The target is an Smr domain-containing protein.

Target sequence: MAKLVLDLHDIYNKGGQIEAELHRVMNQAVEKKISPVEIIPGKGSGQLKKHVLRFLAQPDIKKLYHRLEKDDKNFGRVFVHFKF

Starting minibinder: NNEEIKNFSALTIADFLPYIGRMPDSDKQAGKILANKDDERLKGLIEASKRLAKDEDDRETLEIFLEVIIKDKEASPNMKRLAKLLLKVVKEAQ

The predicted pose of the binder on its target:
Amino acid sequence: MAKLVLDLHDIYNKGGQIEAELHRVMNQAVEKKISPVEIIPGKGSGQLKKHVLRFLAQPDIKKLYHRLEKDDKNFGRVFVHFKF
Amino acid sequence: NNEEIKNFSALTIADFLPYIGRMPDSDKQAGKILANKDDERLKGLIEASKRLAKDEDDRETLEIFLEVIIKDKEASPNMKRLAKLLLKVVKEAQ
């Protein structure tokens, strides 16, 4: 099973860089019809996870995917499931 | 979106967020849900919101999605009213 993994763990916490990576992985998933996308915000204060969730909640973004799954046990991972 | 939801109050966050994120964009559908206190969808959304708010991570996720809807200039007035109602439920369920 193919999946895309976006690991934000090592990215500097700059909004522009994070936003660009999120757009890239979502566009790649849609273009290549890959599901799910696993986004790993990493450990920390939870601010990066909040940024990811706000991105996924945007009207133009939420239209792209079918459902979200969270795994709070390991790095607060978020799985974005698409329906092609 | 045409999927039948058997038990709203039992939904996990994974199933709940897509539903509220794609709930009717039309003012009429949100209005129908709000207009009938006994509407099963409204009751289910309230009950699910209360249950999910007990877990801090689920609560935070739900608050984020509801706040995005409320701030969306293009969201219908009744959709915003529904989101505000659910956000109040979430904040009071501590």

All structures and changes in binding described here are predicted by computation, and none has been measured.

## Mutant 1: V68A

V68A, in binder helix 5, is predicted to bind more tightly than the starting design. Valine and alanine both rest against target A57, so the smaller side chain may simply fit there more comfortably. This mutant becomes the working design.

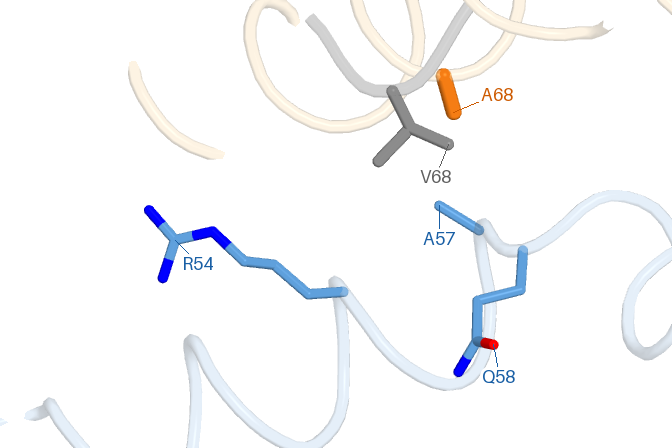
V68A beside target R54, A57 and Q58, with the old side chain in gray, the new one in orange and target residues in blue. In every panel, a dashed line is a polar contact in that particular model; only those that persist from model to model count as bonds in the text.

## Mutant 2: L11F+D57E

L11F+D57E leaves predicted binding about the same and is not kept. In helix 2, F11 retains leucine's contacts with target L68, E69 and K70 and also reaches L53. In helix 5, E57 preserves the salt bridges to target K49 and K70 but remains near the like charge of target D72. Binder T61 loses its hydrogen bond to target K70.

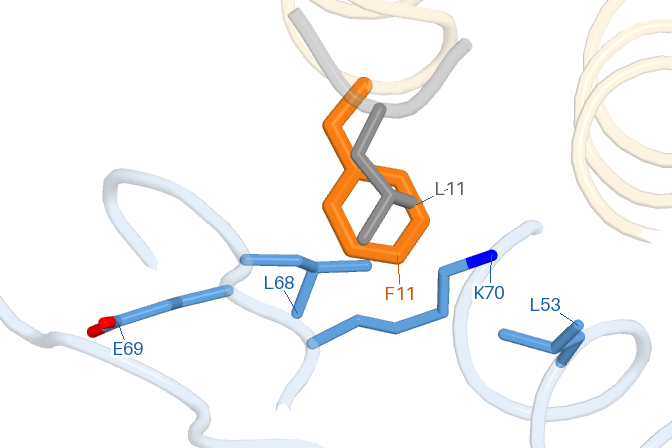
L11F with target L53, L68, E69 and K70.

## Mutant 3: D15Y+I64Y

D15Y+I64Y is strongly disfavored by the calculation. In the working design, D15 in helix 2 lies against target R67, and I64 in helix 5 against target L53 and R54. The mutant cannot be placed reliably on the target. A bulky ring may crowd either site, but the two effects cannot be separated.

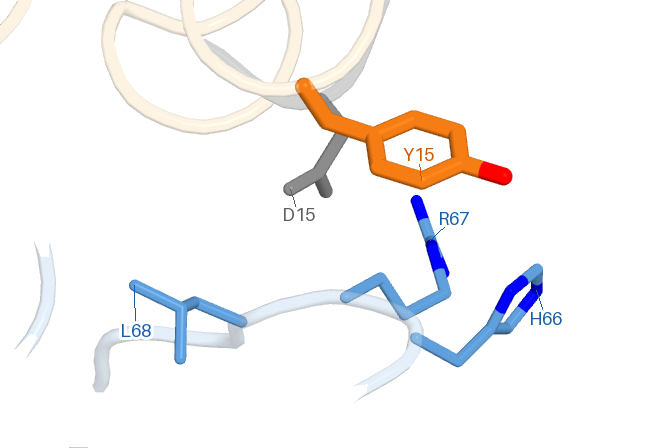
D15Y overlaid on the working design's pose, near target H66, R67 and L68.

## Mutant 4: D57S+D58E

The helix 5 pair D57S+D58E is computed to be favorable, and both edits are carried forward. Serine trades aspartate's salt bridges for hydrogen bonds to target K49 and K70, and replaces the like-charge pairing with target D72 by a hydrogen bond. Where D58 only grazes target K70, the longer E58 forms a salt bridge, though it also nears target D72. Either edit could supply the gain.

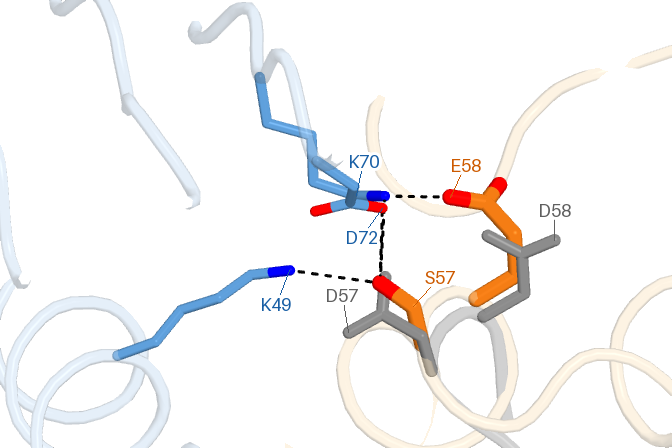
D57S+D58E with target K49, K70 and D72.

## Mutant 5: D15N

D15N is computed to be roughly neutral, so the working design stands. Asparagine keeps the contact with target R67, adds packing against target L68 and hydrogen-bonds to its backbone. Meanwhile, binder S57 loses its hydrogen bond to target K49, which may cancel the benefit.

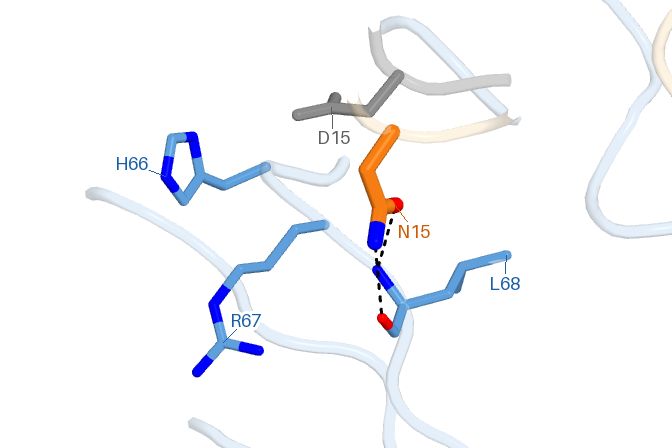
D15N beside target H66, R67 and L68.

## Mutant 6: D72Y

With D72Y, a loop edit, the binder is predicted to bind much more weakly. Tyrosine sits against target P59 as aspartate does, but binder S57 loses its hydrogen bond to target K49, and binder T61 its contact with target L53. The added bulk or missing charge may unsettle the wider interface.

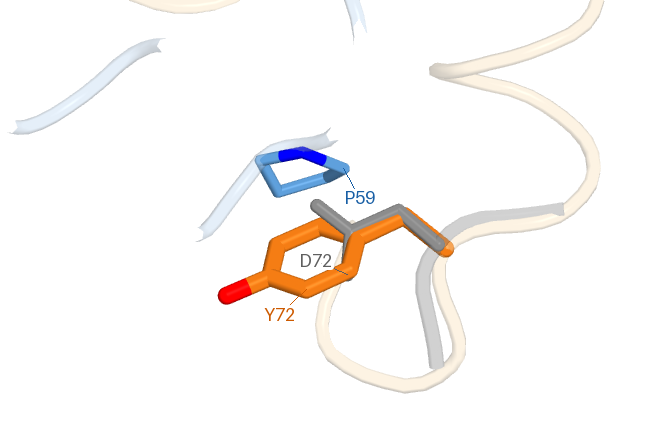
Binder edit D72Y beside target P59.

## Mutant 7: E60I+F65M

The calculation strongly disfavors E60I+F65M and gives it no dependable bound arrangement. Before these helix 5 edits, E60 touches target K50, while F65 nestles among target L53, L56, A57 and L68. Flexible methionine may fill that nonpolar patch less well than a ring, although E60I could also be responsible.

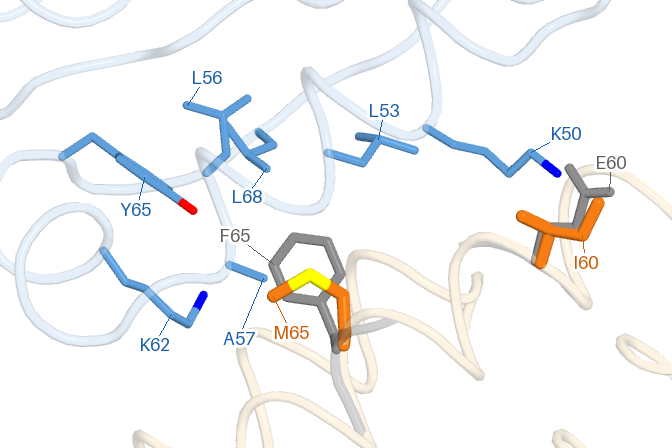
E60I+F65M superimposed on the working design's pose, with target residues including K50, L53, L56, A57 and L68.

## Mutant 8: D72L

The binder edit D72L is computed to be unfavorable. Leucine maintains the contact with target P59, but binder P18 comes away from target K62, and binder F65 from target L56. As with tyrosine, touching the proline seems not to make up for losing the acid.

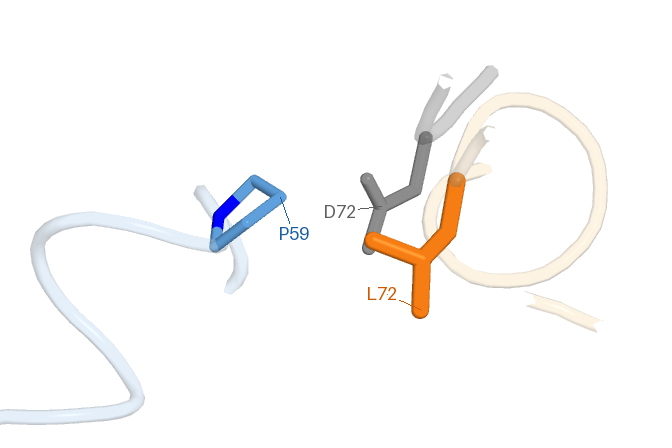
Binder edit D72L next to target P59.

## Mutant 9: A68S+D72L

A68S+D72L is predicted to bind far more weakly. Binder L72 still meets target P59, while S68 replaces alanine's packing against target A57 with a hydrogen bond to its backbone. The pair fares worse than D72L alone, suggesting that serine adds a cost, perhaps that of drawing a hydroxyl out of water.

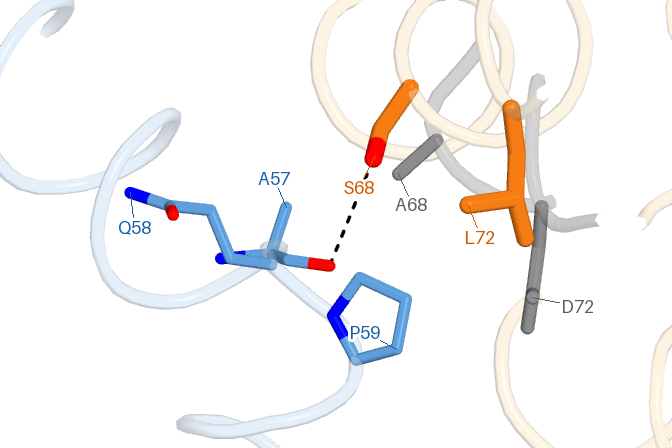
A68S+D72L with target A57, Q58 and P59.

## Mutant 10: D15N+P18S

D15N+P18S, in helix 2, is favored by the calculation and joins the working design. N15 again contacts target R67 and adds packing and a backbone hydrogen bond at target L68. S18 only brushes target K62, against which proline rests. Binder R22 gains a hydrogen bond to the backbone of target H66, binder E58 is no longer close to target D72, and binder S57 loses its bond to target K49.

Since D15N alone is neutral, the gain appears to need P18S, by itself or together with N15. Removing proline may let the helix settle against the target strand.

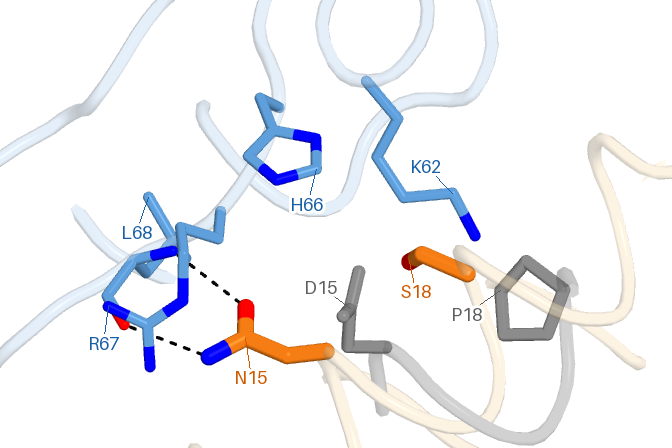
D15N+P18S with target K62, H66, R67 and L68.

## Mutant 11: R22I+I64L

Weaker binding is predicted for R22I+I64L, and the binder sits differently on the target. I22 cannot make arginine's hydrogen bond to target H66 and finds no lasting contact. Binder position 64 shifts from target K50, L53 and R54 to L53, L68 and K70. Either edit could drive the rearrangement.

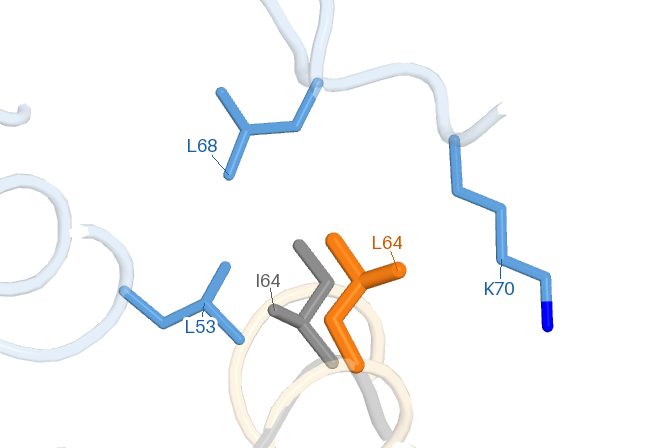
I64L near target L53, L68 and K70, with the previous binder overlaid on the new pose.

## Mutant 12: D72E

The binder edit D72E makes little difference to computed binding and is not adopted. Glutamate stays against target P59 and adds a salt bridge to target K62, while binder E58 again nears the like charge of target D72. Set beside tyrosine and leucine, this suggests that the loop position prefers an acid of either length.

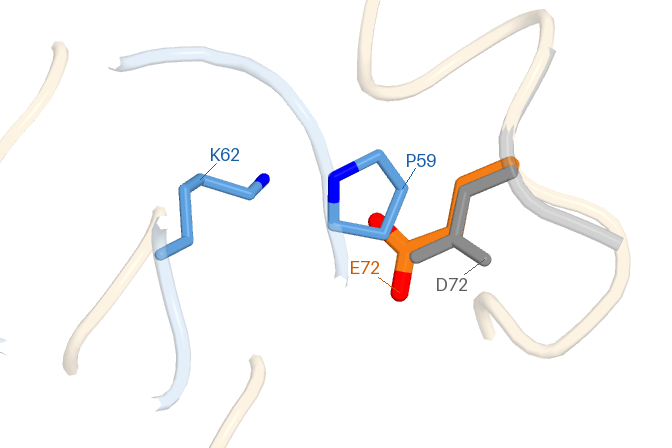
Binder edit D72E with target P59 and K62.

## Mutant 13: I64S

I64S is computed to be highly unfavorable, leaving no trustworthy model of the complex. Isoleucine lies across target K50, L53 and R54. Small, polar serine probably cannot cover that leucine and the nonpolar stems of its two basic neighbors.

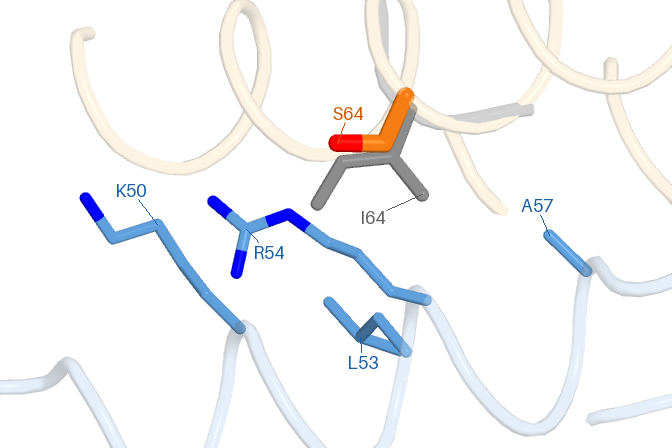
I64S placed on the working design's pose, with target K50, L53, R54 and A57.

## Mutant 14: R22T+D72V

R22T+D72V is predicted to bind much more weakly. T22 loses arginine's bond to the target H66 backbone and has no stable partner, while V72 still touches target P59. Binder E58 also approaches target D72. The result fits a preference for an acid in the binder loop, but neither edit is tested alone.

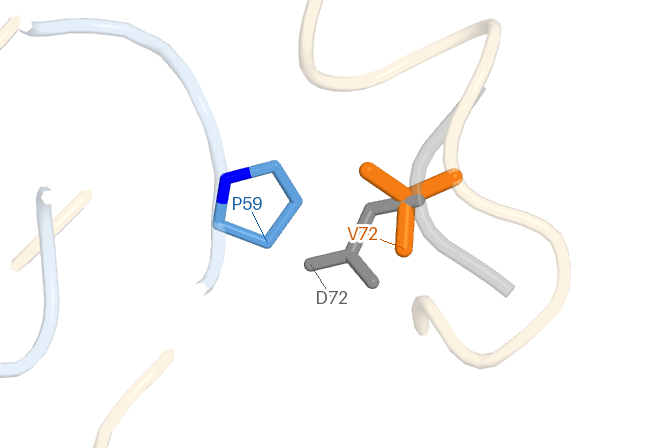
Binder edit D72V beside target P59.

## Mutant 15: E74L

The calculation is largely indifferent to the loop edit E74L, which is not retained. Glutamate forms a salt bridge with target K63, whereas leucine makes no persistent contact. That bridge therefore seems to contribute little.

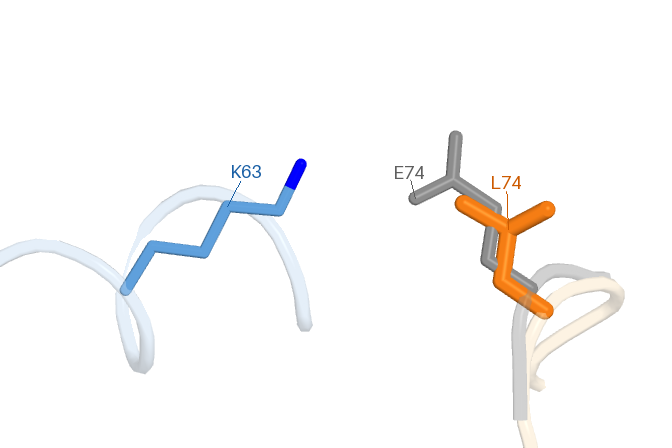
E74L near target K63.

## Mutant 16: L11M

Predicted binding is essentially unchanged by L11M, so leucine stays. Methionine keeps the contacts with target L68 and K70 but loses E69. Binder S57 and T61 regain hydrogen bonds to target K49 and K70, respectively, while binder E58 nears target D72. These shifts may balance out.

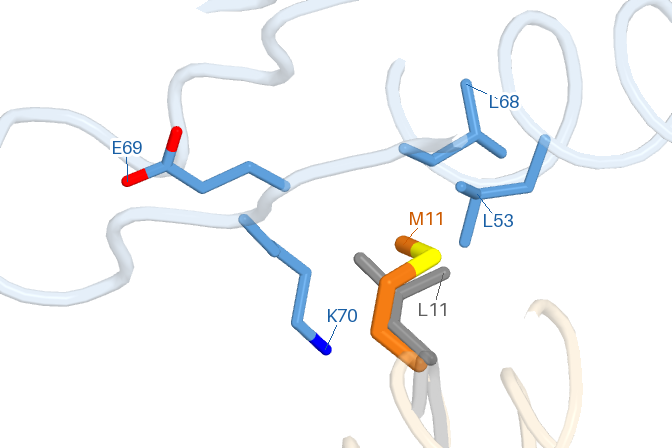
L11M with target L53, L68, E69 and K70.

## Mutant 17: F65E

F65E is heavily disfavored by the calculation, and the binder's placement becomes uncertain. Phenylalanine covers target L53, A57 and L68. Glutamate removes the ring and would put a charge on that hydrophobic patch, a likely reason for the loss.

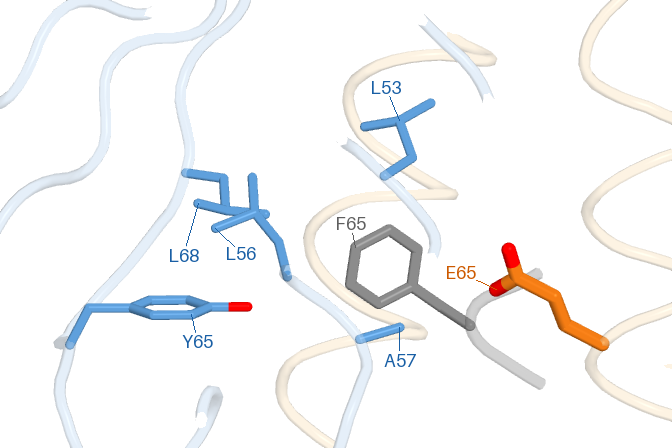
F65E overlaid on the working design's pose, among target L53, L56, A57, Y65 and L68.

## Mutant 18: E58Y+I64A

Far weaker binding is predicted for E58Y+I64A, with no reliable docked structure. The edits remove the acid that pairs with target K70 and most of the side chain that covers target K50, L53 and R54. The alanine echoes the loss of bulk in I64S, though tyrosine may contribute too.

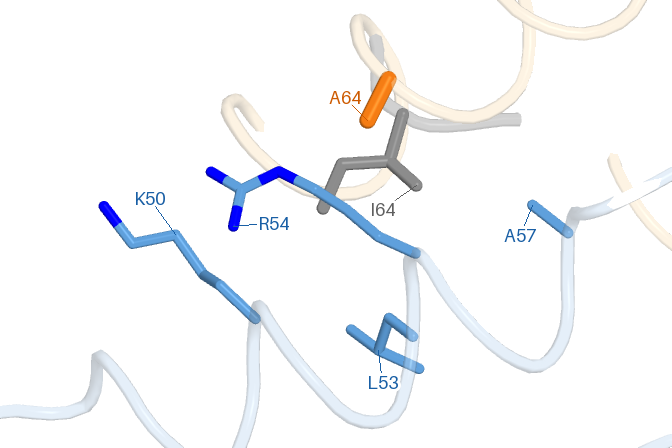
I64A superimposed on the working design's pose, beside target K50, L53, R54 and A57.

## Mutant 19: E58Q+E60T

E58Q+E60T is computed to be very unfavorable and yields no well-defined complex. In the working design, E58 and E60 form salt bridges with target K70 and K50, respectively. Both replacements are neutral, suggesting that at least one of these charge pairs matters.

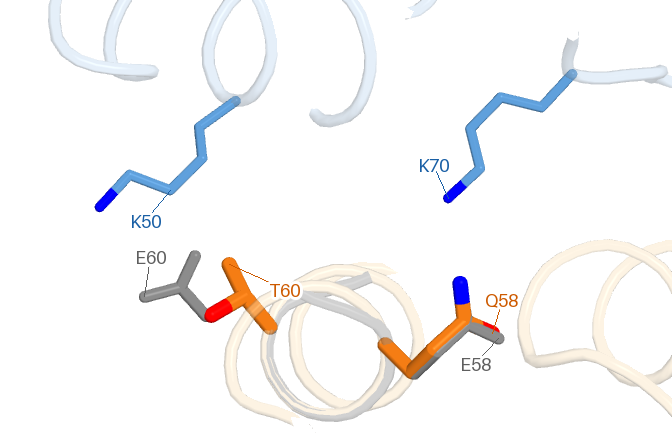
E58Q+E60T placed on the working design's pose, with target K50 and K70.

## What the predictions favor

The best design overall is mutant 10, which carries D15N+P18S+D57S+D58E+V68A. It is predicted to bind far more tightly than the starting design, and its interface is modelled with confidence.

Final sequence: NNEEIKNFSALTIANFLSYIGRMPDSDKQAGKILANKDDERLKGLIEASKRLAKDESERETLEIFLEAIIKDKEASPNMKRLAKLLLKVVKEAQ

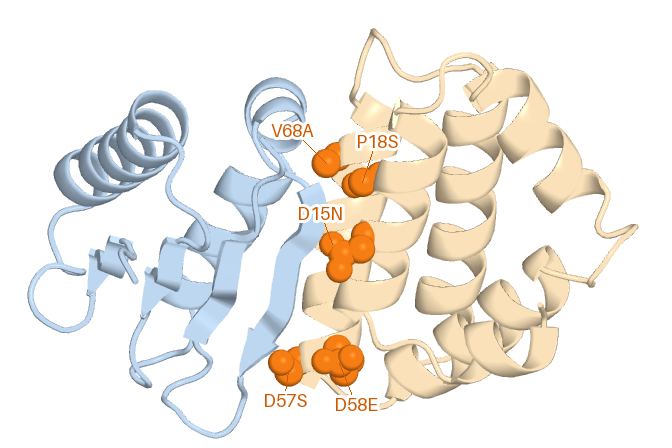
The final complex, with the target in pale blue, the binder in pale orange and side chains that differ from the start as orange spheres.

The predictions favor a hydrophobic center on binder helix 5: aromatic F65 against target L53, A57 and L68, branched I64 across target K50, L53 and R54, and small A68 against target A57. Around it, they favor binder acids E58 and E60 facing target K70 and K50, with neutral S57 accompanying E58, and aspartate or glutamate at binder position 72. On helix 2, the favored combination is N15, S18 and R22, with the asparagine and arginine bonding to the backbone of the target strand. Binder position 11 appears to tolerate other large nonpolar residues, and position 74 can do without its charge.

On the same computed evidence, a binder should avoid a small polar residue at 64, an acid at 65, hydrophobic replacements at 72, the loss of both acids at 58 and 60, and probably serine at 68.